Shaping an antibody against bleomycin resistance protein

The target is the bleomycin resistance protein of Streptomycetaceae, which protects bacteria by sequestering the antibiotic bleomycin. The site spans strands and loops rich in aromatic side chains, interspersed with histidines and acidic residues.

Target sequence: MSAPGFTEEAIPVLRVSDAAAAVDWYARLGFAKQWEHRFEPHFPAFVEVARGSVRLFLSEHEGDARPDTLVYLRVRDVDAVAARFAASGSTGSTGEEPPAIEEMPWARELHLADPDGNRLRIGTPTEEA

Starting antibody Fv: VH: QVQLQESGPGLVKPSETLSLTCTVSGFGSLGSYYHWVRQAPGKGLEWLGVIADNGNTKYNTPFTSRLTISVDTSKNQFSLKLSSVTAADTAVYYCARDFDFAFDHWGQGTLVTVSS VL: EIVLTQSPDFQSVTPKEKVTITCRASQSVSNYLHWYQQKPDQSPKLLIKHATQSASGIPSRFSGSGSGTDFTLTINSLEAEDAATYYCQQSYSSPWTFGQGTKLEIK

The predicted pose of the binder on its target:
Amino acid sequence: MSAPGFTEEAIPVLRVSDAAAAVDWYARLGFAKQWEHRFEPHFPAFVEVARGSVRLFLSEHEGDARPDTLVYLRVRDVDAVAARFAASGSTGSTGEEPPAIEEMPWARELHLADPDGNRLRIGTPTEEA
Amino acid sequence: QVQLQESGPGLVKPSETLSLTCTVSGFGSLGSYYHWVRQAPGKGLEWLGVIADNGNTKYNTPFTSRLTISVDTSKNQFSLKLSSVTAADTAVYYCARDFDFAFDHWGQGTLVTVSS
Amino acid sequence: EIVLTQSPDFQSVTPKEKVTITCRASQSVSNYLHWYQQKPDQSPKLLIKHATQSASGIPSRFSGSGSGTDFTLTINSLEAEDAATYYCQQSYSSPWTFGQGTKLEIK
Repeated sequence: MSAPGFTEEAIPVLRVSDAAAAVDWYARLGFAKQWEHRFEPHFPAFVEVARGSVRLFLSEHEGDARPDTLVYLRVRDVDAVAARFAASGSTGSTGEEPPAIEEMPWARELHLADPDGNRLRIGTPTEEA
Repeated sequence: QVQLQESGPGLVKPSETLSLTCTVSGFGSLGSYYHWVRQAPGKGLEWLGVIADNGNTKYNTPFTSRLTISVDTSKNQFSLKLSSVTAADTAVYYCARDFDFAFDHWGQGTLVTVSS
Repeated sequence: EIVLTQSPDFQSVTPKEKVTITCRASQSVSNYLHWYQQKPDQSPKLLIKHATQSASGIPSRFSGSGSGTDFTLTINSLEAEDAATYYCQQSYSSPWTFGQGTKLEIK
């Protein structure tokens, strides 16, 4: 049977306080803004960001999502993600160490929090792909 | 499914305040704003104003002195109050959801008649 | 305020005919132009968003074109149930505005 004309997916909705700042933070992980809906400058925004086929919604709307959401991202090369993230950090930031990769039985994982406290666990499976 | 439903009195006397409530039901209104639009009998559509879930509003200019839109997020409701009404305010009043700059869902509309 | 002017105001049409309704904006609205259908005693229904994109569940005989200031709604092979009033609406700048409407009747 032929496949449908699209791939079914789940898109996490993350609560953010400042969508522009959040877009900049997620860009450090390779996400790019796709579109934004904001009625006027002081209205809450709703934004889609994407990294390849992985999409996230970033919402300033209080009714859309709770803060502090955890998302697991399965990626092909977590070392490249960590290196990009560390390289994009500005000088003069707090003295935060570059994030360490944890060795788990199932994956090598990077654990990050965005400026609003949403947590990302970013893993590359330890099995050959 | 998102559903919107207007409720409120269908008859209002001149100089009084027209008051309506829109109830939003179904799964969330992700990234949405809620608007009031009205249509006088036999006439076109007129945008009244918009509200976000944080209470920010914008009103169409002729209505800025008479219109108040408010939201009660705990009840998934937003409301319209239009003071000092006249016969010219007789219309069907719609609430509508704005997603991605278009009105993709509308309530059924409620006729409000201003009559002495 | 951006004024939207539709043409024609009224059209009596035969089933199966192609119908074209135009909307002209007083200044550019980019692709923030949408089309609605309103049947008697019903709420408006979104047909086309962003000038050219069909809304969910809309028959393929409805299509939109244009950008900037000049927009067209086309109904290919009109059906009897398409008798309605059609409105264009811009969401480029506040206040959001509607065209005056185009009434289609079946003859």

Residues are numbered sequentially along each chain. Every structure here is modelled, and every binding verdict is a prediction drawn from that model rather than a measurement. Each variant is compared with the parent sequence, the best design so far.

Q: Light-chain Ser94 rests against target Phe39. Is arginine in its place a gain, a loss or neutral for binding?

A: A predicted gain, and this becomes the parent sequence. Arg94 keeps the contact, hydrogen-bonds to the Phe39 backbone and forms a salt bridge with target Glu40. Its length and positive charge likely suit this acidic spot. Heavy-chain CDR3 also gains contacts with target Trp35, Glu36 and Phe46.

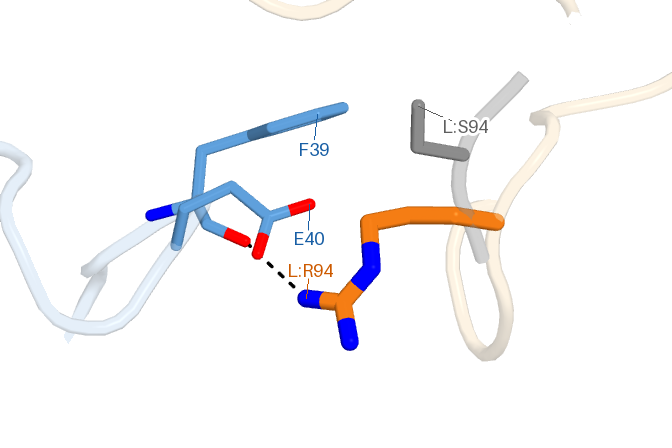
Light-chain Ser94 (gray) and its replacement arginine (orange) beside target Phe39 and Glu40 (blue). In every panel, a dashed line is a polar contact in that particular model; the text counts only contacts that most of the models share.

Q: Heavy-chain Gly31 hydrogen-bonds through its backbone to target Asp64, and heavy-chain Lys58, like light-chain Arg94, pairs with target Glu40. With glutamine in place of Gly31, valine in place of Lys58 and serine in place of Arg94, which binds more strongly, variant or parent?

A: The parent, by a wide predicted margin. The variant has no reliable docked position. Removing both positive partners of Glu40 may contribute, though the mutations cannot be separated.

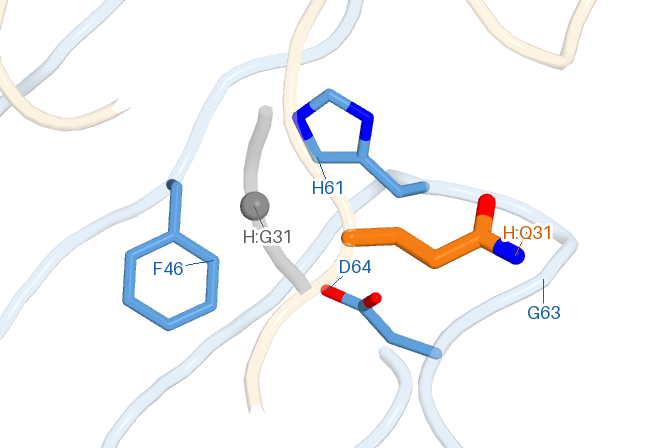
Glutamine in place of heavy-chain Gly31, near target Phe46, His61 and Asp64.

Q: Heavy-chain Leu30 touches target Val13, Phe46 and Asp64, its neighbour Gly31 bonds to Asp64, and heavy-chain Asn54 meets target Pro44. Any penalty from isoleucine in place of Leu30, aspartate in place of Gly31 and methionine in place of Asn54?

A: Yes, a large predicted penalty, with no convincing complex. Asp31 might repel target Asp64, but it is not tested alone.

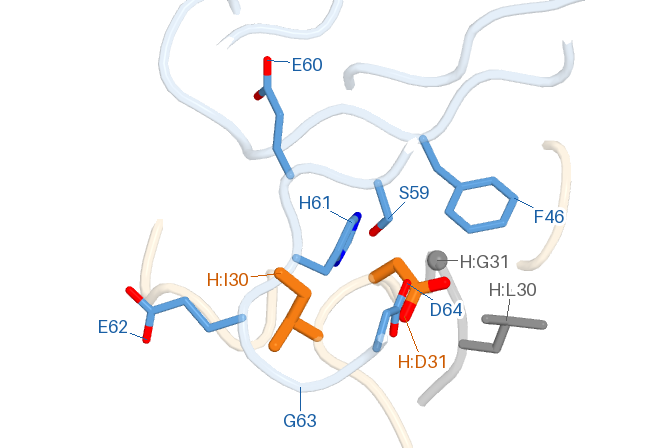
Heavy-chain Ile30 and Asp31 overlaid on the parent's pose, near target Phe46, His61 and Asp64.

Q: Heavy-chain Ser32 grazes target His61, heavy-chain Asn54 meets target Pro44, and heavy-chain Phe101 lies against target Glu36 and His37. Are proline, serine and aspartate in their respective places a help, a hindrance or neither?

A: A major hindrance to predicted binding, leaving the antibody's placement uncertain. Proline could distort its loop, or aspartate could be unwelcome beside acidic Glu36.

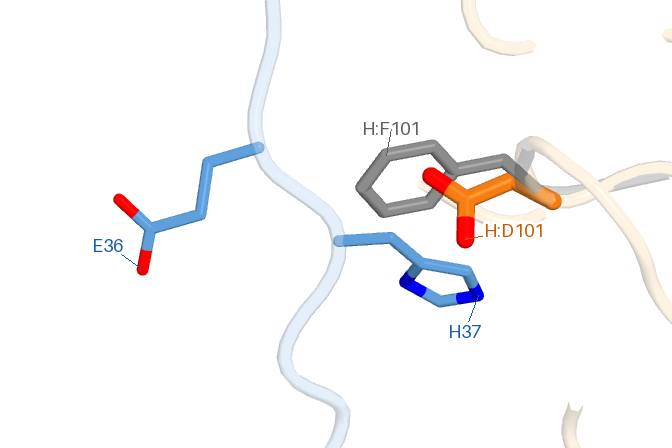
Aspartate in place of heavy-chain Phe101, overlaid on the parent's pose by target Glu36 and His37.

Q: Take proline in place of heavy-chain Ser32 and aspartate in place of heavy-chain Phe101 again, now with serine in place of light-chain Arg94, a partner of target Glu40. How is the bound state affected?

A: It is predicted to be greatly destabilised, and no dependable arrangement emerges. Suspicion falls on the two repeated mutations, although this variant also surrenders the useful arginine.

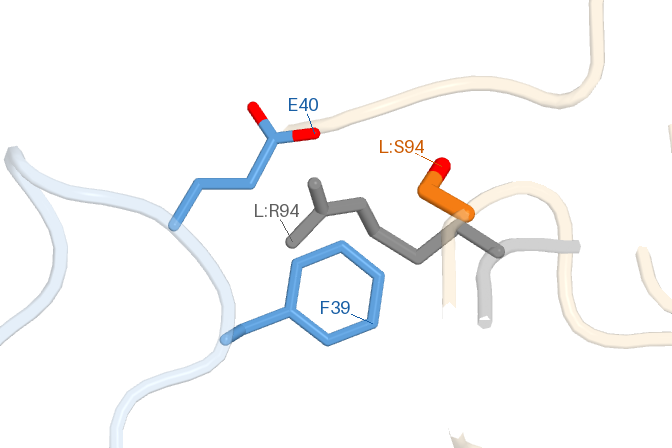
Serine in place of light-chain Arg94, beside target Phe39 and Glu40.

Q: Heavy-chain Asp100 leans on target Trp35. What does asparagine in its place do to affinity?

A: It raises predicted affinity, so Asn100 joins Arg94 in the parent sequence. The Trp35 contact stays, heavy-chain Leu30 reaches target Phe57, and heavy-chain Asn54 bonds to the backbone of target His42. A neutral amide is probably easier to hold against an aromatic ring than a negative charge.

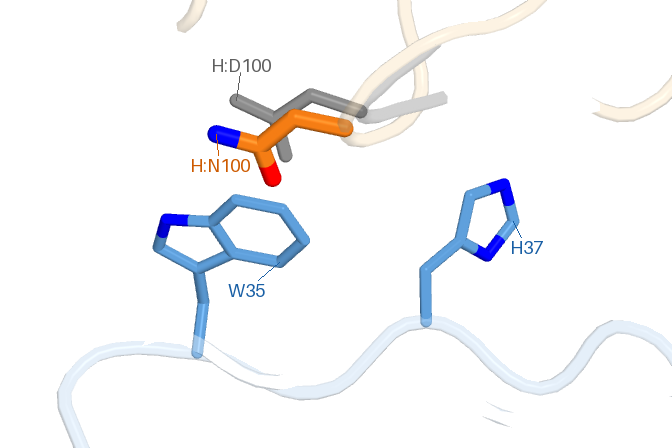
Asparagine in place of heavy-chain Asp100, with target Trp35 and His37.

Q: Heavy-chain Leu30 now nestles among target Val13, Phe46, Phe57 and Asp64, its neighbour Gly31 bonds to Asp64, and light-chain Arg94 holds target Phe39 and Glu40. Are tryptophan, glutamine and serine in their respective places a gain, a loss or neutral?

A: A large predicted loss. Trp30 leaves the hydrophobic patch for target His61 and Gly63. Gln31 touches Phe46 and Asp64 but lacks the backbone bond, and Ser94 cannot make the salt bridge. Tryptophan may be too bulky for the patch, though any of these changes could contribute.

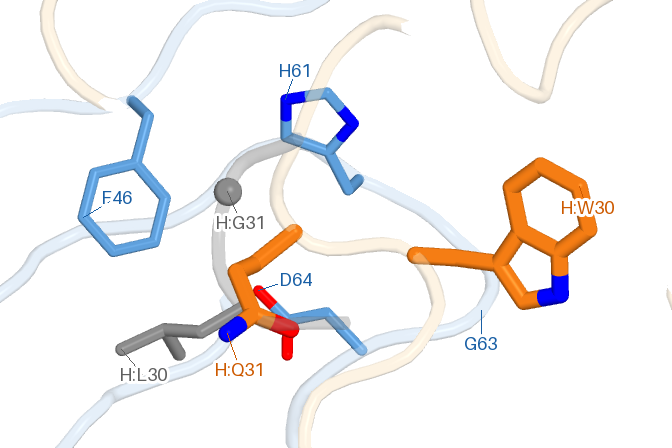
Heavy-chain Trp30 and Gln31 near target Phe46, His61, Gly63 and Asp64, with the parent overlaid on the variant's pose.

Q: Heavy-chain Phe101 contacts target Glu36 and His37. With tyrosine in its place, does variant or parent bind more strongly?

A: The parent is predicted to be stronger. Tyr101 keeps His37 and adds a hydrogen bond to the backbone of target Arg38, but loses Glu36, while light-chain Trp96 loses contact with His37. The new bonding apparently fails to repay the disturbed packing.

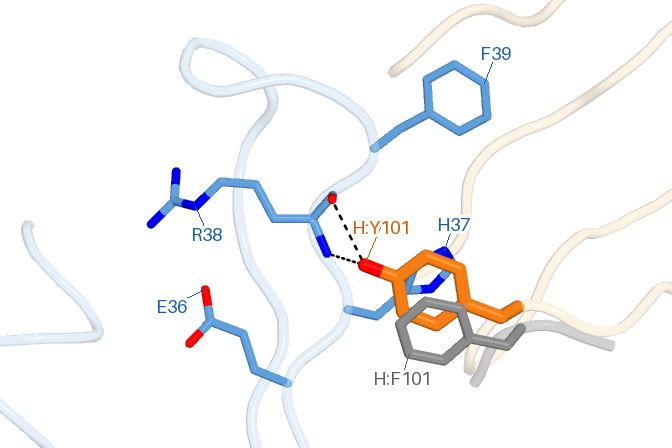
Tyrosine in place of heavy-chain Phe101, alongside target Glu36 through Phe39.

Q: Heavy-chain Val50 sits against target Phe39 and Phe43. Any penalty from tryptophan in its place?

A: Yes, a severe computed penalty, with no trustworthy binding geometry. The double ring probably overfills the space that valine occupies.

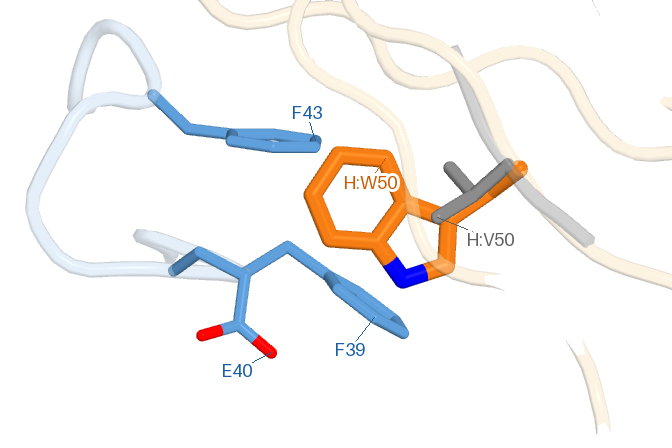
Tryptophan in place of heavy-chain Val50, overlaid on the parent's pose by target Phe39 and Phe43.

Q: Heavy-chain Tyr33 hydrogen-bonds to the target backbone at His37, Phe39 and Pro44, and also touches target Arg38, Phe43 and His61. What is the verdict on methionine in its place: help, hindrance or neither?

A: A serious predicted hindrance, and the model cannot place the antibody with confidence. Methionine offers neither ring nor hydroxyl, which likely undoes both packing and hydrogen bonding.

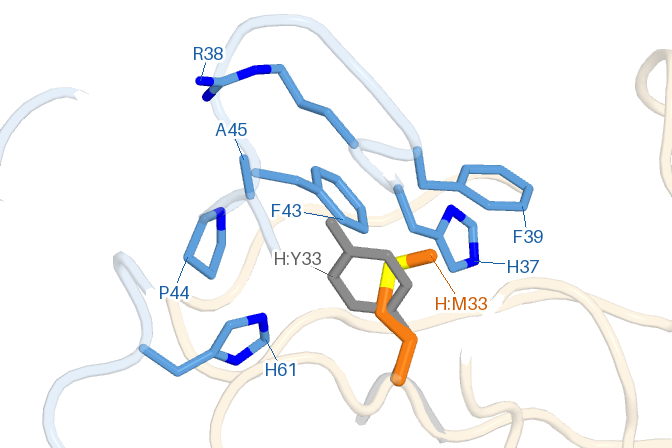
Methionine in place of heavy-chain Tyr33, overlaid on the parent's pose among target His37, Phe39, Phe43 and Pro44.

Q: Heavy-chain Thr57 only brushes target Phe43. How does methionine in its place affect the bound state?

A: Its predicted stability is about the same, and threonine stays. Met57 also just skims Phe43, suggesting a peripheral position.

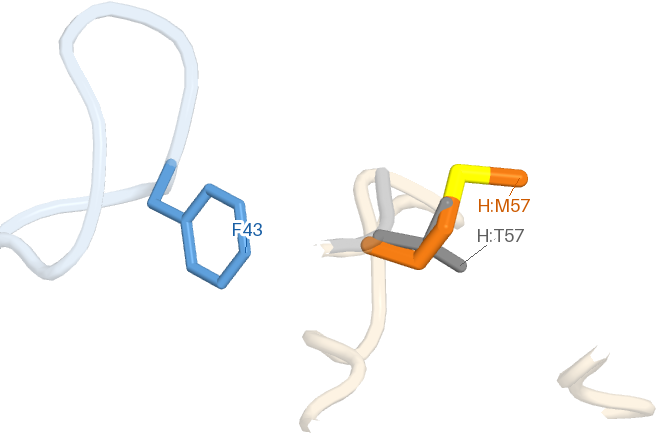
Methionine in place of heavy-chain Thr57, near target Phe43.

Q: Returning to the contact with target Glu36 and His37, what does lysine in place of heavy-chain Phe101 do to affinity?

A: It reduces predicted affinity. Lys101 keeps His37 but loses Glu36 despite their opposite charges, and heavy-chain Asp53 loses its bond to target His61. As with tyrosine, the plain phenyl ring seems the better fit.

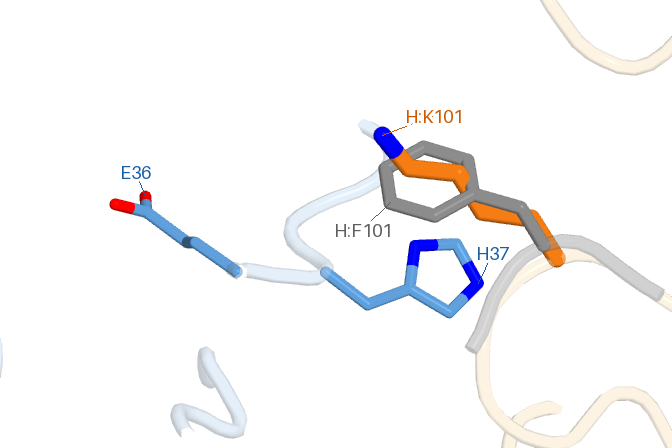
Lysine in place of heavy-chain Phe101, with target Glu36 and His37.

Q: Is isoleucine in place of heavy-chain Tyr33, the residue bonded to the target backbone around Phe39, a gain, a loss or neutral?

A: A large predicted loss, without a credible docked structure. Together with the methionine variant, this suggests that hydrophobicity alone cannot replace tyrosine.

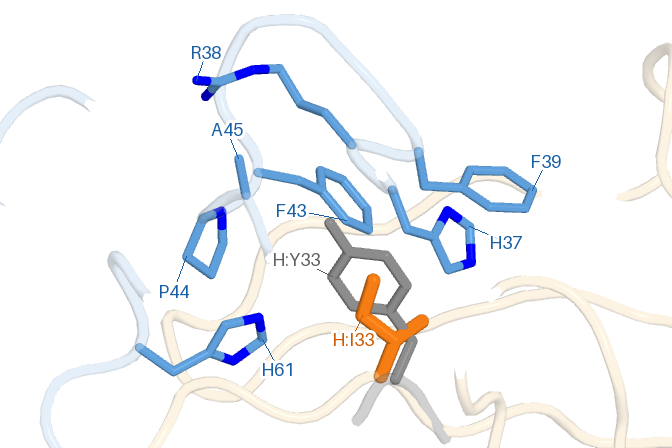
Isoleucine in place of heavy-chain Tyr33, overlaid on the parent's pose among target His37, Phe39, Phe43 and Pro44.

Q: With tyrosine in place of heavy-chain Val50, which abuts target Phe39 and Phe43, how do variant and parent rank?

A: The parent is predicted to bind far more strongly, and the variant's position is unresolved. Tyrosine, like tryptophan, probably crowds the target's rings.

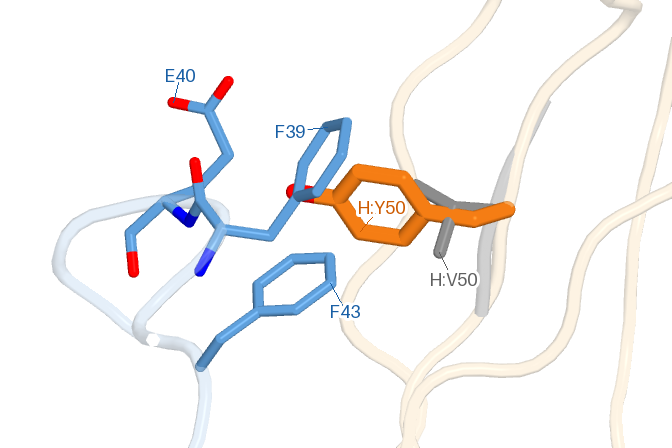
Tyrosine in place of heavy-chain Val50, overlaid on the parent's pose by target Phe39 and Phe43.

Q: Heavy-chain Leu30 contacts target Val13, Phe46, Phe57 and Asp64, heavy-chain Asp53 bonds to target His61, and heavy-chain Phe99 lies on target Trp35 and Phe46. Any penalty from isoleucine in place of Leu30, asparagine in place of Asp53 and tyrosine in place of Phe99?

A: None; the prediction is a bonus, and all three are kept. Ile30 retains leucine's partners except Val13, Tyr99 keeps both aromatic neighbours, and Asn53 gives up the His61 bond and only grazes target Glu62. These contacts do not explain the gain. Removing a negative charge near Glu62 might help, but no mutation can be credited alone.

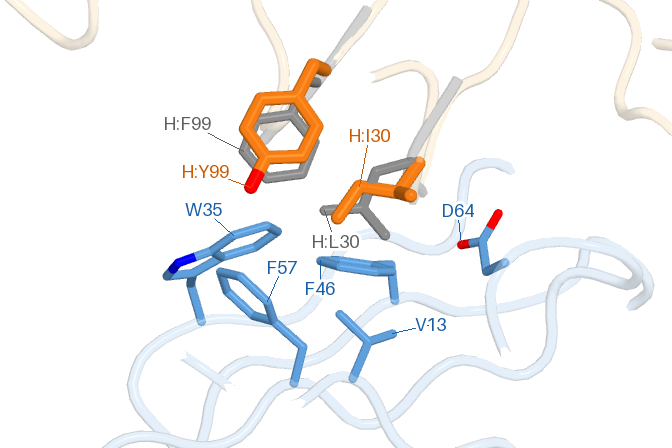
Isoleucine in place of heavy-chain Leu30 and tyrosine in place of heavy-chain Phe99, with target Val13, Trp35, Phe46, Phe57 and Asp64.

The best design combines light-chain Arg94 with heavy-chain Ile30, Asn53, Tyr99 and Asn100, and is predicted to bind far better than the starting antibody.

Final sequence: VH: QVQLQESGPGLVKPSETLSLTCTVSGFGSIGSYYHWVRQAPGKGLEWLGVIANNGNTKYNTPFTSRLTISVDTSKNQFSLKLSSVTAADTAVYYCARDYNFAFDHWGQGTLVTVSS VL: EIVLTQSPDFQSVTPKEKVTITCRASQSVSNYLHWYQQKPDQSPKLLIKHATQSASGIPSRFSGSGSGTDFTLTINSLEAEDAATYYCQQSYSRPWTFGQGTKLEIK

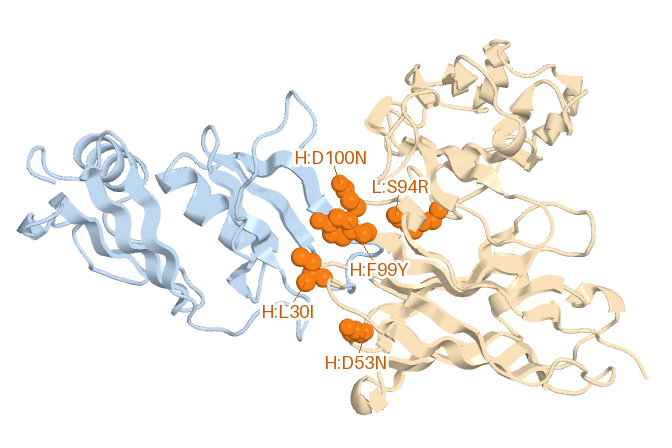
The final complex, with the target pale blue, the antibody pale orange and the mutated side chains as orange spheres.

The predictions favour a close fit around the target's Phe39 and Phe43 loop: tyrosine at heavy-chain 33 to pack and bond to the backbone, compact valine at heavy-chain 50, and positive side chains at light-chain 94 and probably heavy-chain 58 facing target Glu40. Along the target's strands, they favour a heavy chain with a branched aliphatic residue at 30 beside Gly31, an aromatic ring at 99, neutral asparagine at 100 and phenylalanine at 101.

On the heavy chain, they argue against large aromatics at 50, aliphatic replacements for Tyr33, and tyrosine or lysine at 101. More tentatively, since the evidence comes from combined mutations, they discourage bulk at heavy-chain 30 and new negative charges near the target's acidic residues.